Mutations in a minibinder against a bacterial cyclase

The binder covers a largely nonpolar surface of a bacterial cyclase, where leucine, valine, phenylalanine and methionine side chains from helices, strands and loops lie among a few polar and charged groups. None of these binders has been made or assayed: structures and outcomes alike are computed.

Target sequence: MPRIVITHAVQDVDRWLWGKTERPAGLPGATEVTDLVALDGSRHAAVMFDIDDLEAFKALLSSVPPEMAAQAESHGVIMPMTVYVEA

Starting binder, 67 residues in three helices: SSYMSKKDFDKWGEKHEKWLKEKGYDVSEFRRLMKHVREVAEKLGSKNYAAAFVVVFYVYIILLLPN

Computed backbone of the complex, before any changes:
């Protein structure tokens, strides 16, 4: 089962993590998404999770409407995002 | 790495939409994203909706919710 890591810069690490805390607790799958922050305290963040169908994930991610992806910058994410897959 | 059926994915979507309404958010973009990923997953023949969930969760909850 391949592991995925997505990395990007953020305007504010606490704001990034605050967005996570506003989600309803106890959702299936939500506890298996790991948020990571830069060890040195810089404004870089990552999310990590496992996917059993890599091709479905790639197709779904690439299918996201561009206007939705573009809104990320207005919410504190600094593009570009880099996506890693377990070799 | 959890399995998520289409039924579980749809139930999550309904609960989260209610949460958004209760918080006063406009749910139209969330509904659009849910519909979109559901349609793509169906075209792919996916039985496990974990990937669709991660995409919606990452795109909408992490990237699009105001902070």
């Amino acid at each position: 089962m391949p592991r995925i890591v997505i990395t990007h810069a953020v305007q504010d690490v606490d704001r990034w993590l605050w967005g996570k805390t506003e989600r309803p607790a106890g959702l299936p799958g939500a506890t298996e998404v790991t948020d990571l922050v830069a060890l040195d305290g810089s404004r870089h963040a990552a999310v990590m999770f496992d996917i059993d169908d890599l091709e479905a994930f790639k197709a779904l991610l690439s299918s996201v409407p561009p206007e939705m992806a573009a809104q990320a910058e207005s919410h504190g994410v600094i593009m570009p995002m880099t996506v890693y897959v377990e070799a | 790495s959890s399995y998520m059926s289409k039924k579980d994915f749809d139930k999550w979507g309904e609960k989260h939409e209610k949460w958004l309404k209760e918080k006063g958010y406009d749910v139209s973009e969330f509904r659009r994203l849910m519909k979109h990923v559901r349609e793509v997953a169906e075209k792919l023949g996916s039985k496990n909706y974990a990937a669709a969930f991660v995409v919606v969760f990452y795109v909408y909850i992490i990237l699009l919710l105001p902070n």

Each step mutates the baseline, the best design so far, and is compared with it. Mutations are carried forward only when they improve on it.

Step 1. Adding L33A+V37I to the binder is predicted to make binding weaker. Both positions are in helix 2, where Leu33 rests on target Met68 and Val37 on target Leu60. The variant cannot be placed reliably on the target. Alanine may be too short to reach Met68, but its effect cannot be separated from that of the isoleucine.

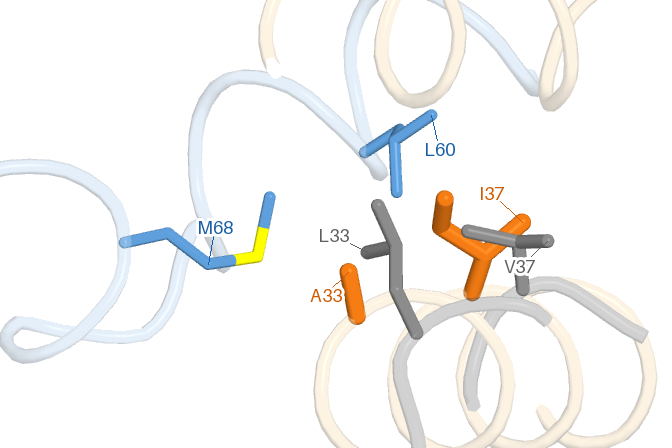
L33A+V37I beside target Leu60 and Met68, with old side chains in gray, new ones in orange and target residues in blue. Here and below, any dashes link polar atoms that lie close in one sampled model; some don't hold up in repeat predictions, and the text doesn't count them.

Step 2. V37W is expected to weaken binding. The small valine against target Leu60 becomes a broad, rigid indole, and the modelled complex turns uncertain. A plausible reading is that tryptophan does not fit between helix 2 and the target.

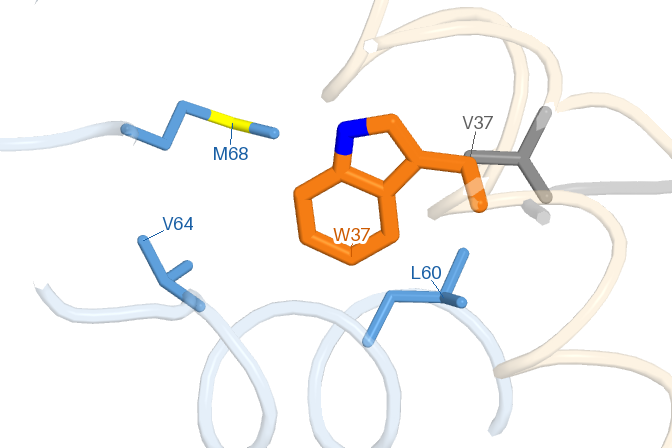
V37W with target Leu60, Val64 and Met68.

Step 3. F57V — predicted call: worse. Binder Phe57, in helix 3, lies against target Arg23, whose long side chain offers a surface for an aromatic ring. Valine probably covers less of that area, although its contacts cannot be assigned with confidence.

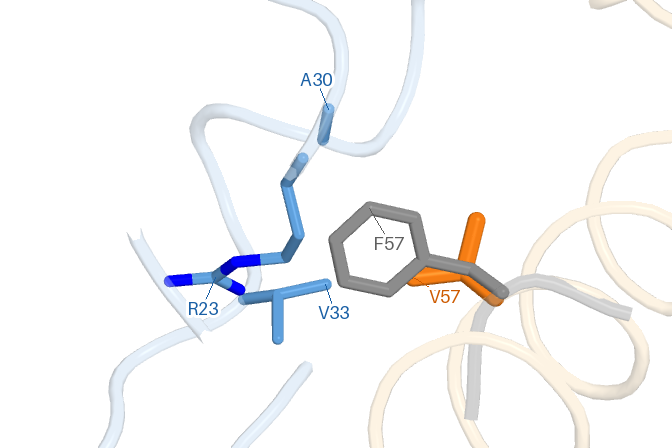
F57V with target Arg23, Ala30 and Val33.

Step 4. Adding V40S should, by the prediction, make binding weaker. Val40 in binder helix 2 shares target Leu60 with binder Val37. No dependable structure emerges for the variant, but a small polar serine is likely a poor partner for leucine.

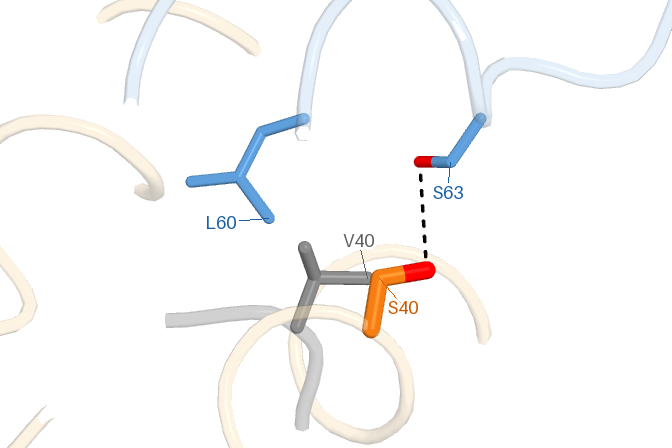
V40S near target Leu60 and Ser63.

Step 5. V37M+I61F is expected to improve binding. Binder Met37 keeps the contact with target Leu60 and extends to Val64, perhaps because a flexible, unbranched chain fits where tryptophan does not. In helix 3, Ile61 only grazes target Gly19, whereas Phe61 lies on Arg23 and Pro24. Elsewhere, binder Ala52 meets target Leu60, while the hydrogen bonds from binder Ser2 to target Glu32 and from binder Asn48 to target Asp52 disappear. Either mutation could supply the gain, and both enter the baseline.

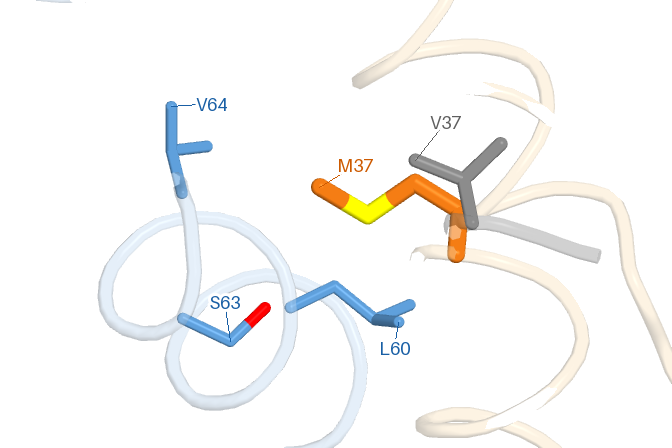
V37M with target Leu60, Ser63 and Val64.

Step 6. S1N+P66L — predicted call: no real difference. Binder Ser1 brushes target Met1, and Asn1 is just as loosely placed near Met1 and Asp52. At the other end, Leu66 meets target Trp16 in place of proline's contact with Gly19. These terminal loop positions appear to contribute little, and the baseline stays.

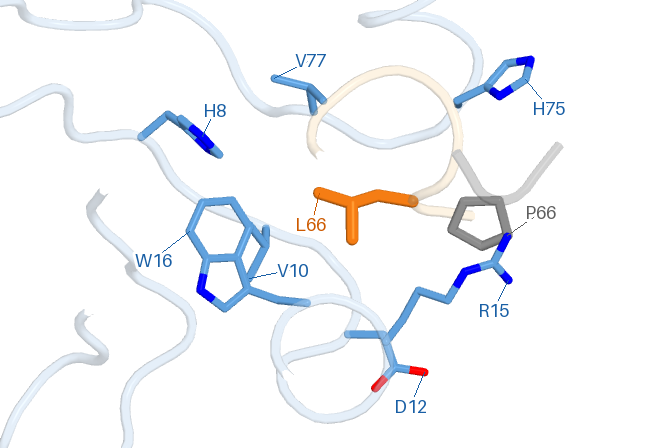
P66L near target Arg15, Trp16, His75 and Val77, with the old binder laid onto the new pose.

Step 7. Adding F61N+L63F is predicted to leave binding about the same. Asn61 gives up the ring's packing on target Arg23 and Pro24 and finds no lasting partner. Phe63, also in helix 3, keeps leucine's contacts with target Ala72 and Val77 and adds Met81. A loss and a gain may cancel, or neither may matter much. The pair is not kept.

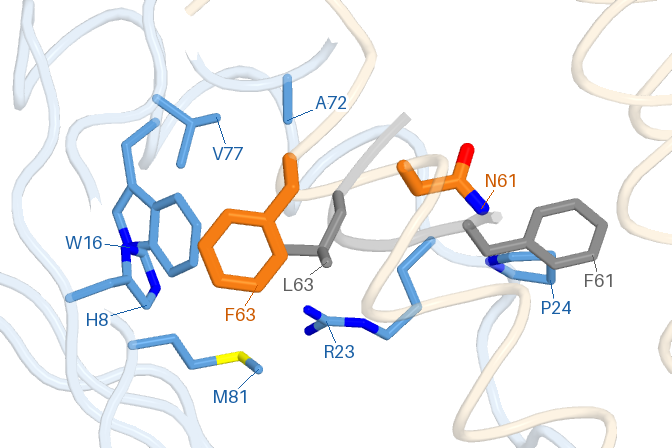
F61N+L63F with target Arg23, Pro24, Ala72, Val77 and Met81.

Step 8. Y58S+P66R is expected to weaken binding. In the baseline, Tyr58 reaches from helix 3 to target Ile6, Val47 and Met81, while binder Pro66 touches target Gly19. The variant's placement is uncertain. Serine probably leaves the nonpolar patch under the tyrosine unfilled, though the arginine may also cost something.

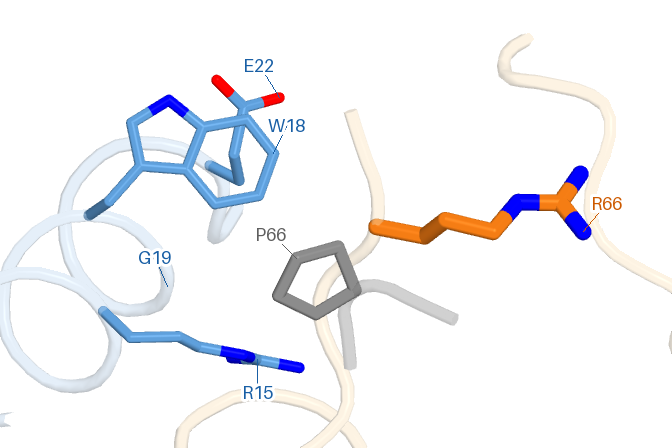
P66R near target Arg15, Trp18, Gly19 and Glu22, with the variant laid onto the earlier design's pose.

Step 9. N67Q — predicted call: about the same. The binder's last residue still touches target His75, and as glutamine it adds Val77 and a backbone hydrogen bond with Arg15. Contacts at a chain end may be too mobile to add much, and Asn67 stays.

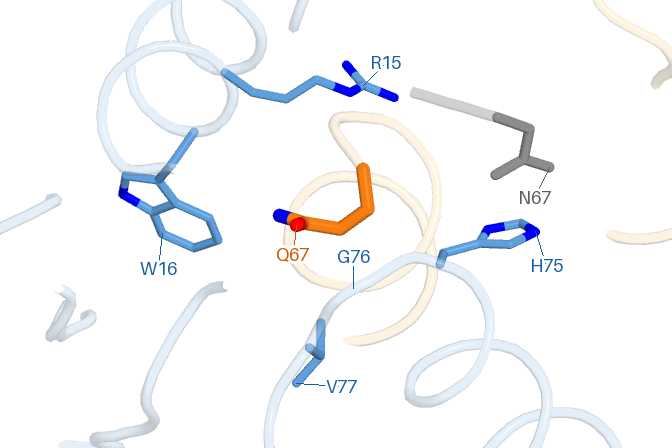
N67Q near target Arg15, His75 and Val77, with the old binder laid onto the new pose.

Step 10. Adding Y58I should make little difference to predicted binding. Isoleucine keeps target Ile6 and trades Val47 and Met81 for the target's Phe49 and Phe57. Together with step 8, this suggests that the position needs nonpolar bulk more than tyrosine's ring or hydroxyl. The baseline retains Tyr58.

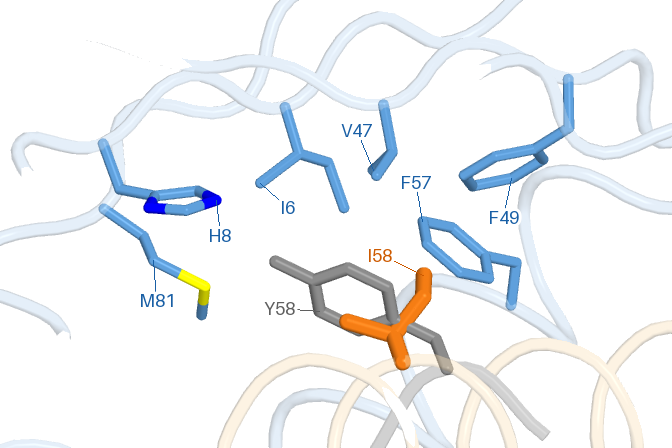
Y58I among target Ile6, Val47, Phe49, Phe57 and Met81.

Step 11. F61D is expected to leave binding much as it is. Aspartate loses target Pro24 but remains against Arg23, where its negative charge may be welcome, although no salt bridge is modelled. Phe61 stays, yet its easy replacement here and in step 7 points to Met37 as the likelier source of the gain in step 5.

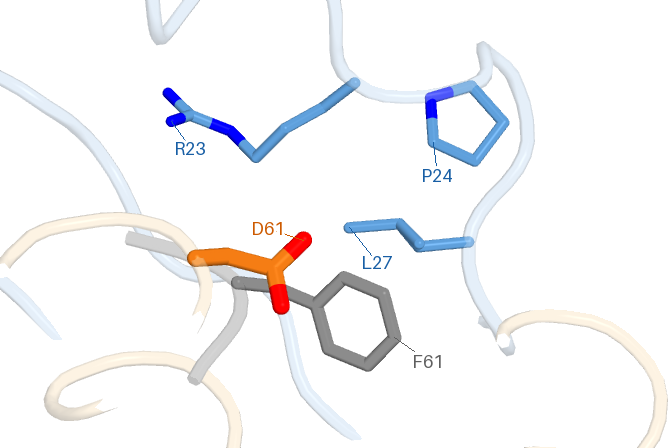
F61D with target Arg23, Pro24 and Leu27.

Step 12. A52F — predicted call: worse. Ala52 in binder helix 3 touches target Leu60, which binder Met37 and Val40 also cover. The variant has no trustworthy docked arrangement, so crowding by the much larger ring is an inference.

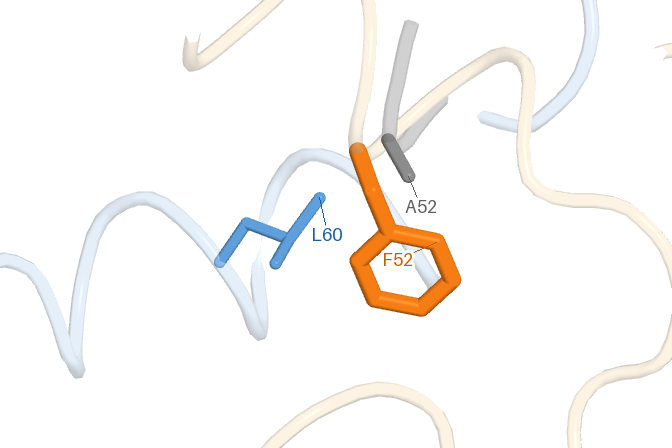
A52F beside target Leu60.

Step 13. Adding M37N+A51F is predicted to make binding far weaker. Polar asparagine replaces the methionine lying on target Leu60 and Val64, and a bulky ring replaces the helix 3 alanine that sits against target Ala56 and Phe57. The new contacts are unresolved. Lost nonpolar packing and crowding could both contribute.

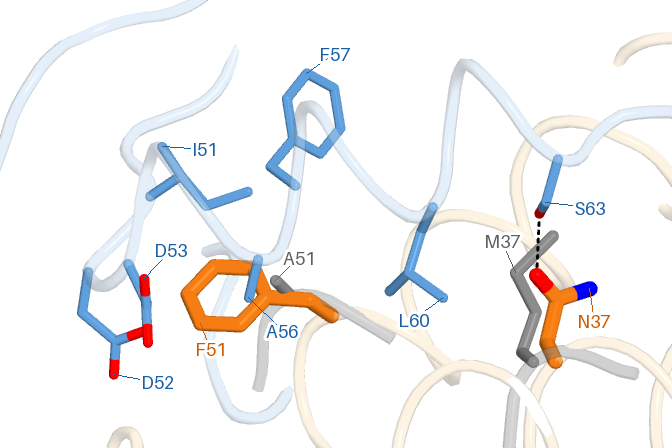
M37N+A51F with target Ala56, Phe57, Leu60 and Ser63.

Step 14. M37A+L63F is expected to weaken binding. Binder Met37 spans target Leu60 and Val64, and binder Leu63 meets target Ala72 and Val77; where their replacements sit is unclear. Since Phe63 is tolerated in step 7, albeit with a different partner mutation, shortening residue 37 is the more likely cause.

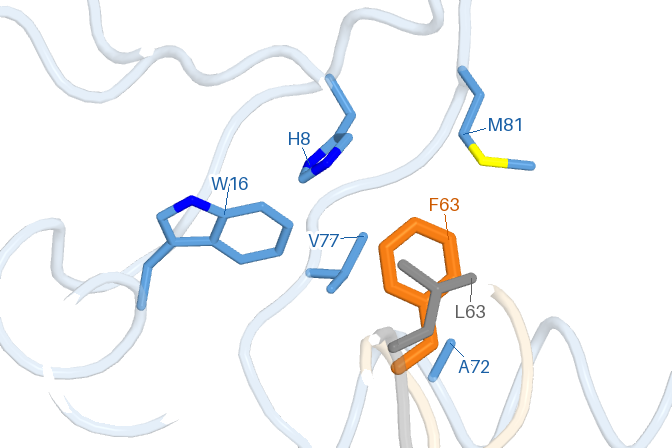
L63F with target His8, Trp16, Ala72, Val77 and Met81.

Step 15. V54T+L63E — predicted call: worse. Both mutations put polar groups on the nonpolar face of helix 3, where Val54 meets target Phe49 and Ile51, and Leu63 meets Ala72 and Val77. Burying a hydroxyl or a charge without a partner is usually costly. That may apply to either site, but the modelled complex is too uncertain to show it.

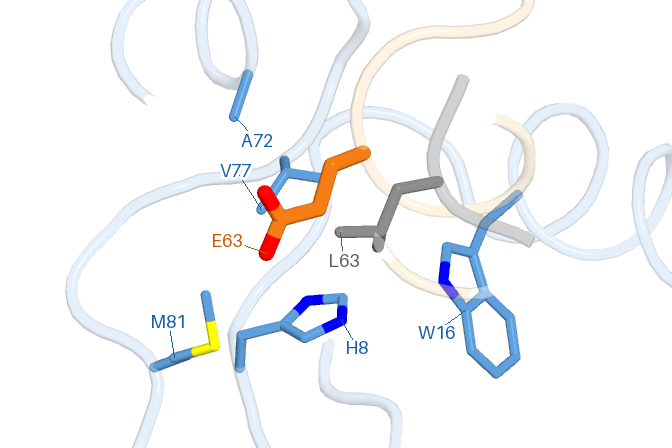
L63E with target His8, Trp16, Ala72, Val77 and Met81.

Step 16. Adding L33Y+H36D should make predicted binding much weaker. In helix 2, Leu33 rests on target Met68, while His36 hydrogen bonds to both the backbone and side chain of target Ser63 and leans on Pro65. Aspartate may be too short to preserve those bonds, and tyrosine may fit poorly against Met68. Without a reliable structure or separate mutations, the blame cannot be divided.

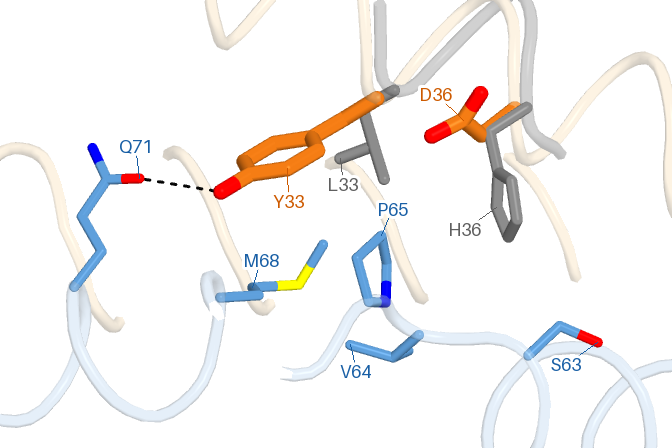
L33Y+H36D with target Ser63, Pro65 and Met68.

Step 17. S46I is expected to improve binding. Ser46, in the loop between binder helices 2 and 3, hardly reaches target Ala56. Isoleucine settles against both Ala56 and Leu60, plausibly extending the nonpolar cover over this target helix. Binder Trp19 also gains target Arg23, while binder Met37, Leu44 and Ala52 lose target Val64, Ala59 and Leu60, respectively. Ile46 joins the baseline.

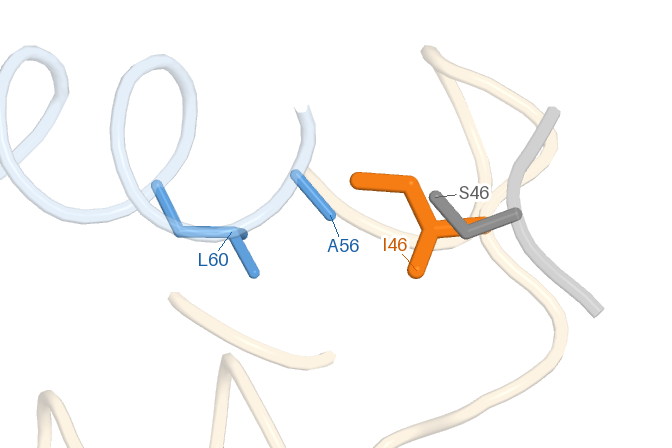
S46I beside target Ala56 and Leu60.

Step 18. N67Q — predicted call on the new baseline: little difference. Binder Asn67 now hydrogen bonds to target Arg15, and glutamine simply lies against that residue. As in step 9, the two amides seem interchangeable at the chain end, and the mutation is dropped.

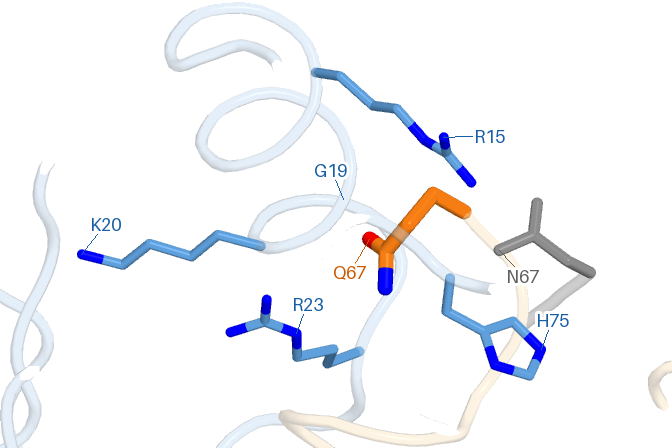
N67Q near target Arg15, Gly19 and His75, with the old binder laid onto the new pose.

Step 19. Adding W12E is predicted to make binding far tighter. This helix 1 position touches target Pro28 as either tryptophan or glutamate. Elsewhere, binder Ser2 and Ala50 gain target Gly29 and binder Met37 regains target Val64, while binder Phe53, Phe57 and Ile62 lose target Leu27, Val33 and Val47, respectively. Removing the indole may let the binder seat differently, but the contacts do not explain so large a gain. Glu12 is kept.

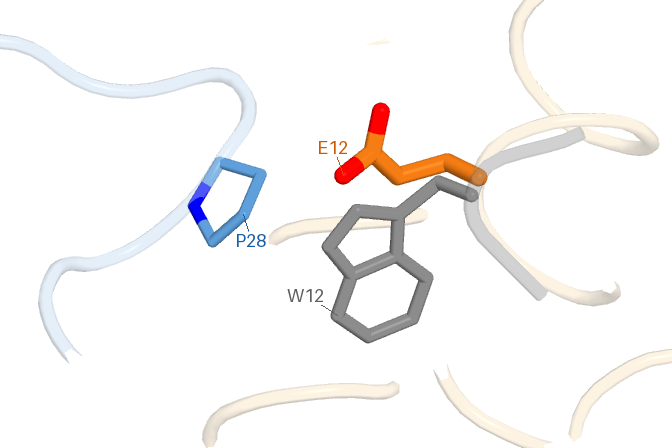
W12E beside target Pro28.

The best design overall is that of step 19. It carries W12E+V37M+S46I+I61F, has a confidently modelled interface, and is predicted to bind far better than the starting binder.

Final sequence: SSYMSKKDFDKEGEKHEKWLKEKGYDVSEFRRLMKHMREVAEKLGIKNYAAAFVVVFYVYFILLLPN

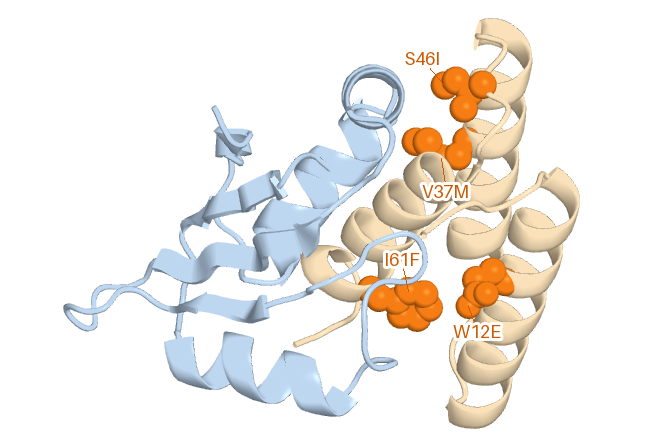
The final complex, with the target in pale blue, the binder in pale orange and the side chains that differ from the start as orange spheres.

The predictions favor a binder that lays well-fitted nonpolar side chains along the target from Ala56 to Met68. Around target Leu60, that means flexible methionine at binder position 37, valine at 40, isoleucine at 46 and a small residue at 52. Binder Ala51, Leu33 against target Met68, and His36 with its hydrogen bonds to target Ser63 also look worth keeping, though the evidence comes only from paired mutations.

On helix 3, the predictions favor phenylalanine over valine at binder position 57, and a sizeable side chain such as tyrosine or isoleucine at 58, facing the target's strands. Paired mutations suggest keeping 54 and 63 nonpolar. In helix 1, glutamate is strongly preferred to tryptophan at 12, while position 61 and the chain ends allow some variety. The changes to avoid are large rings at 37 and 52, and small or polar replacements for the side chains that cover the target's nonpolar surface.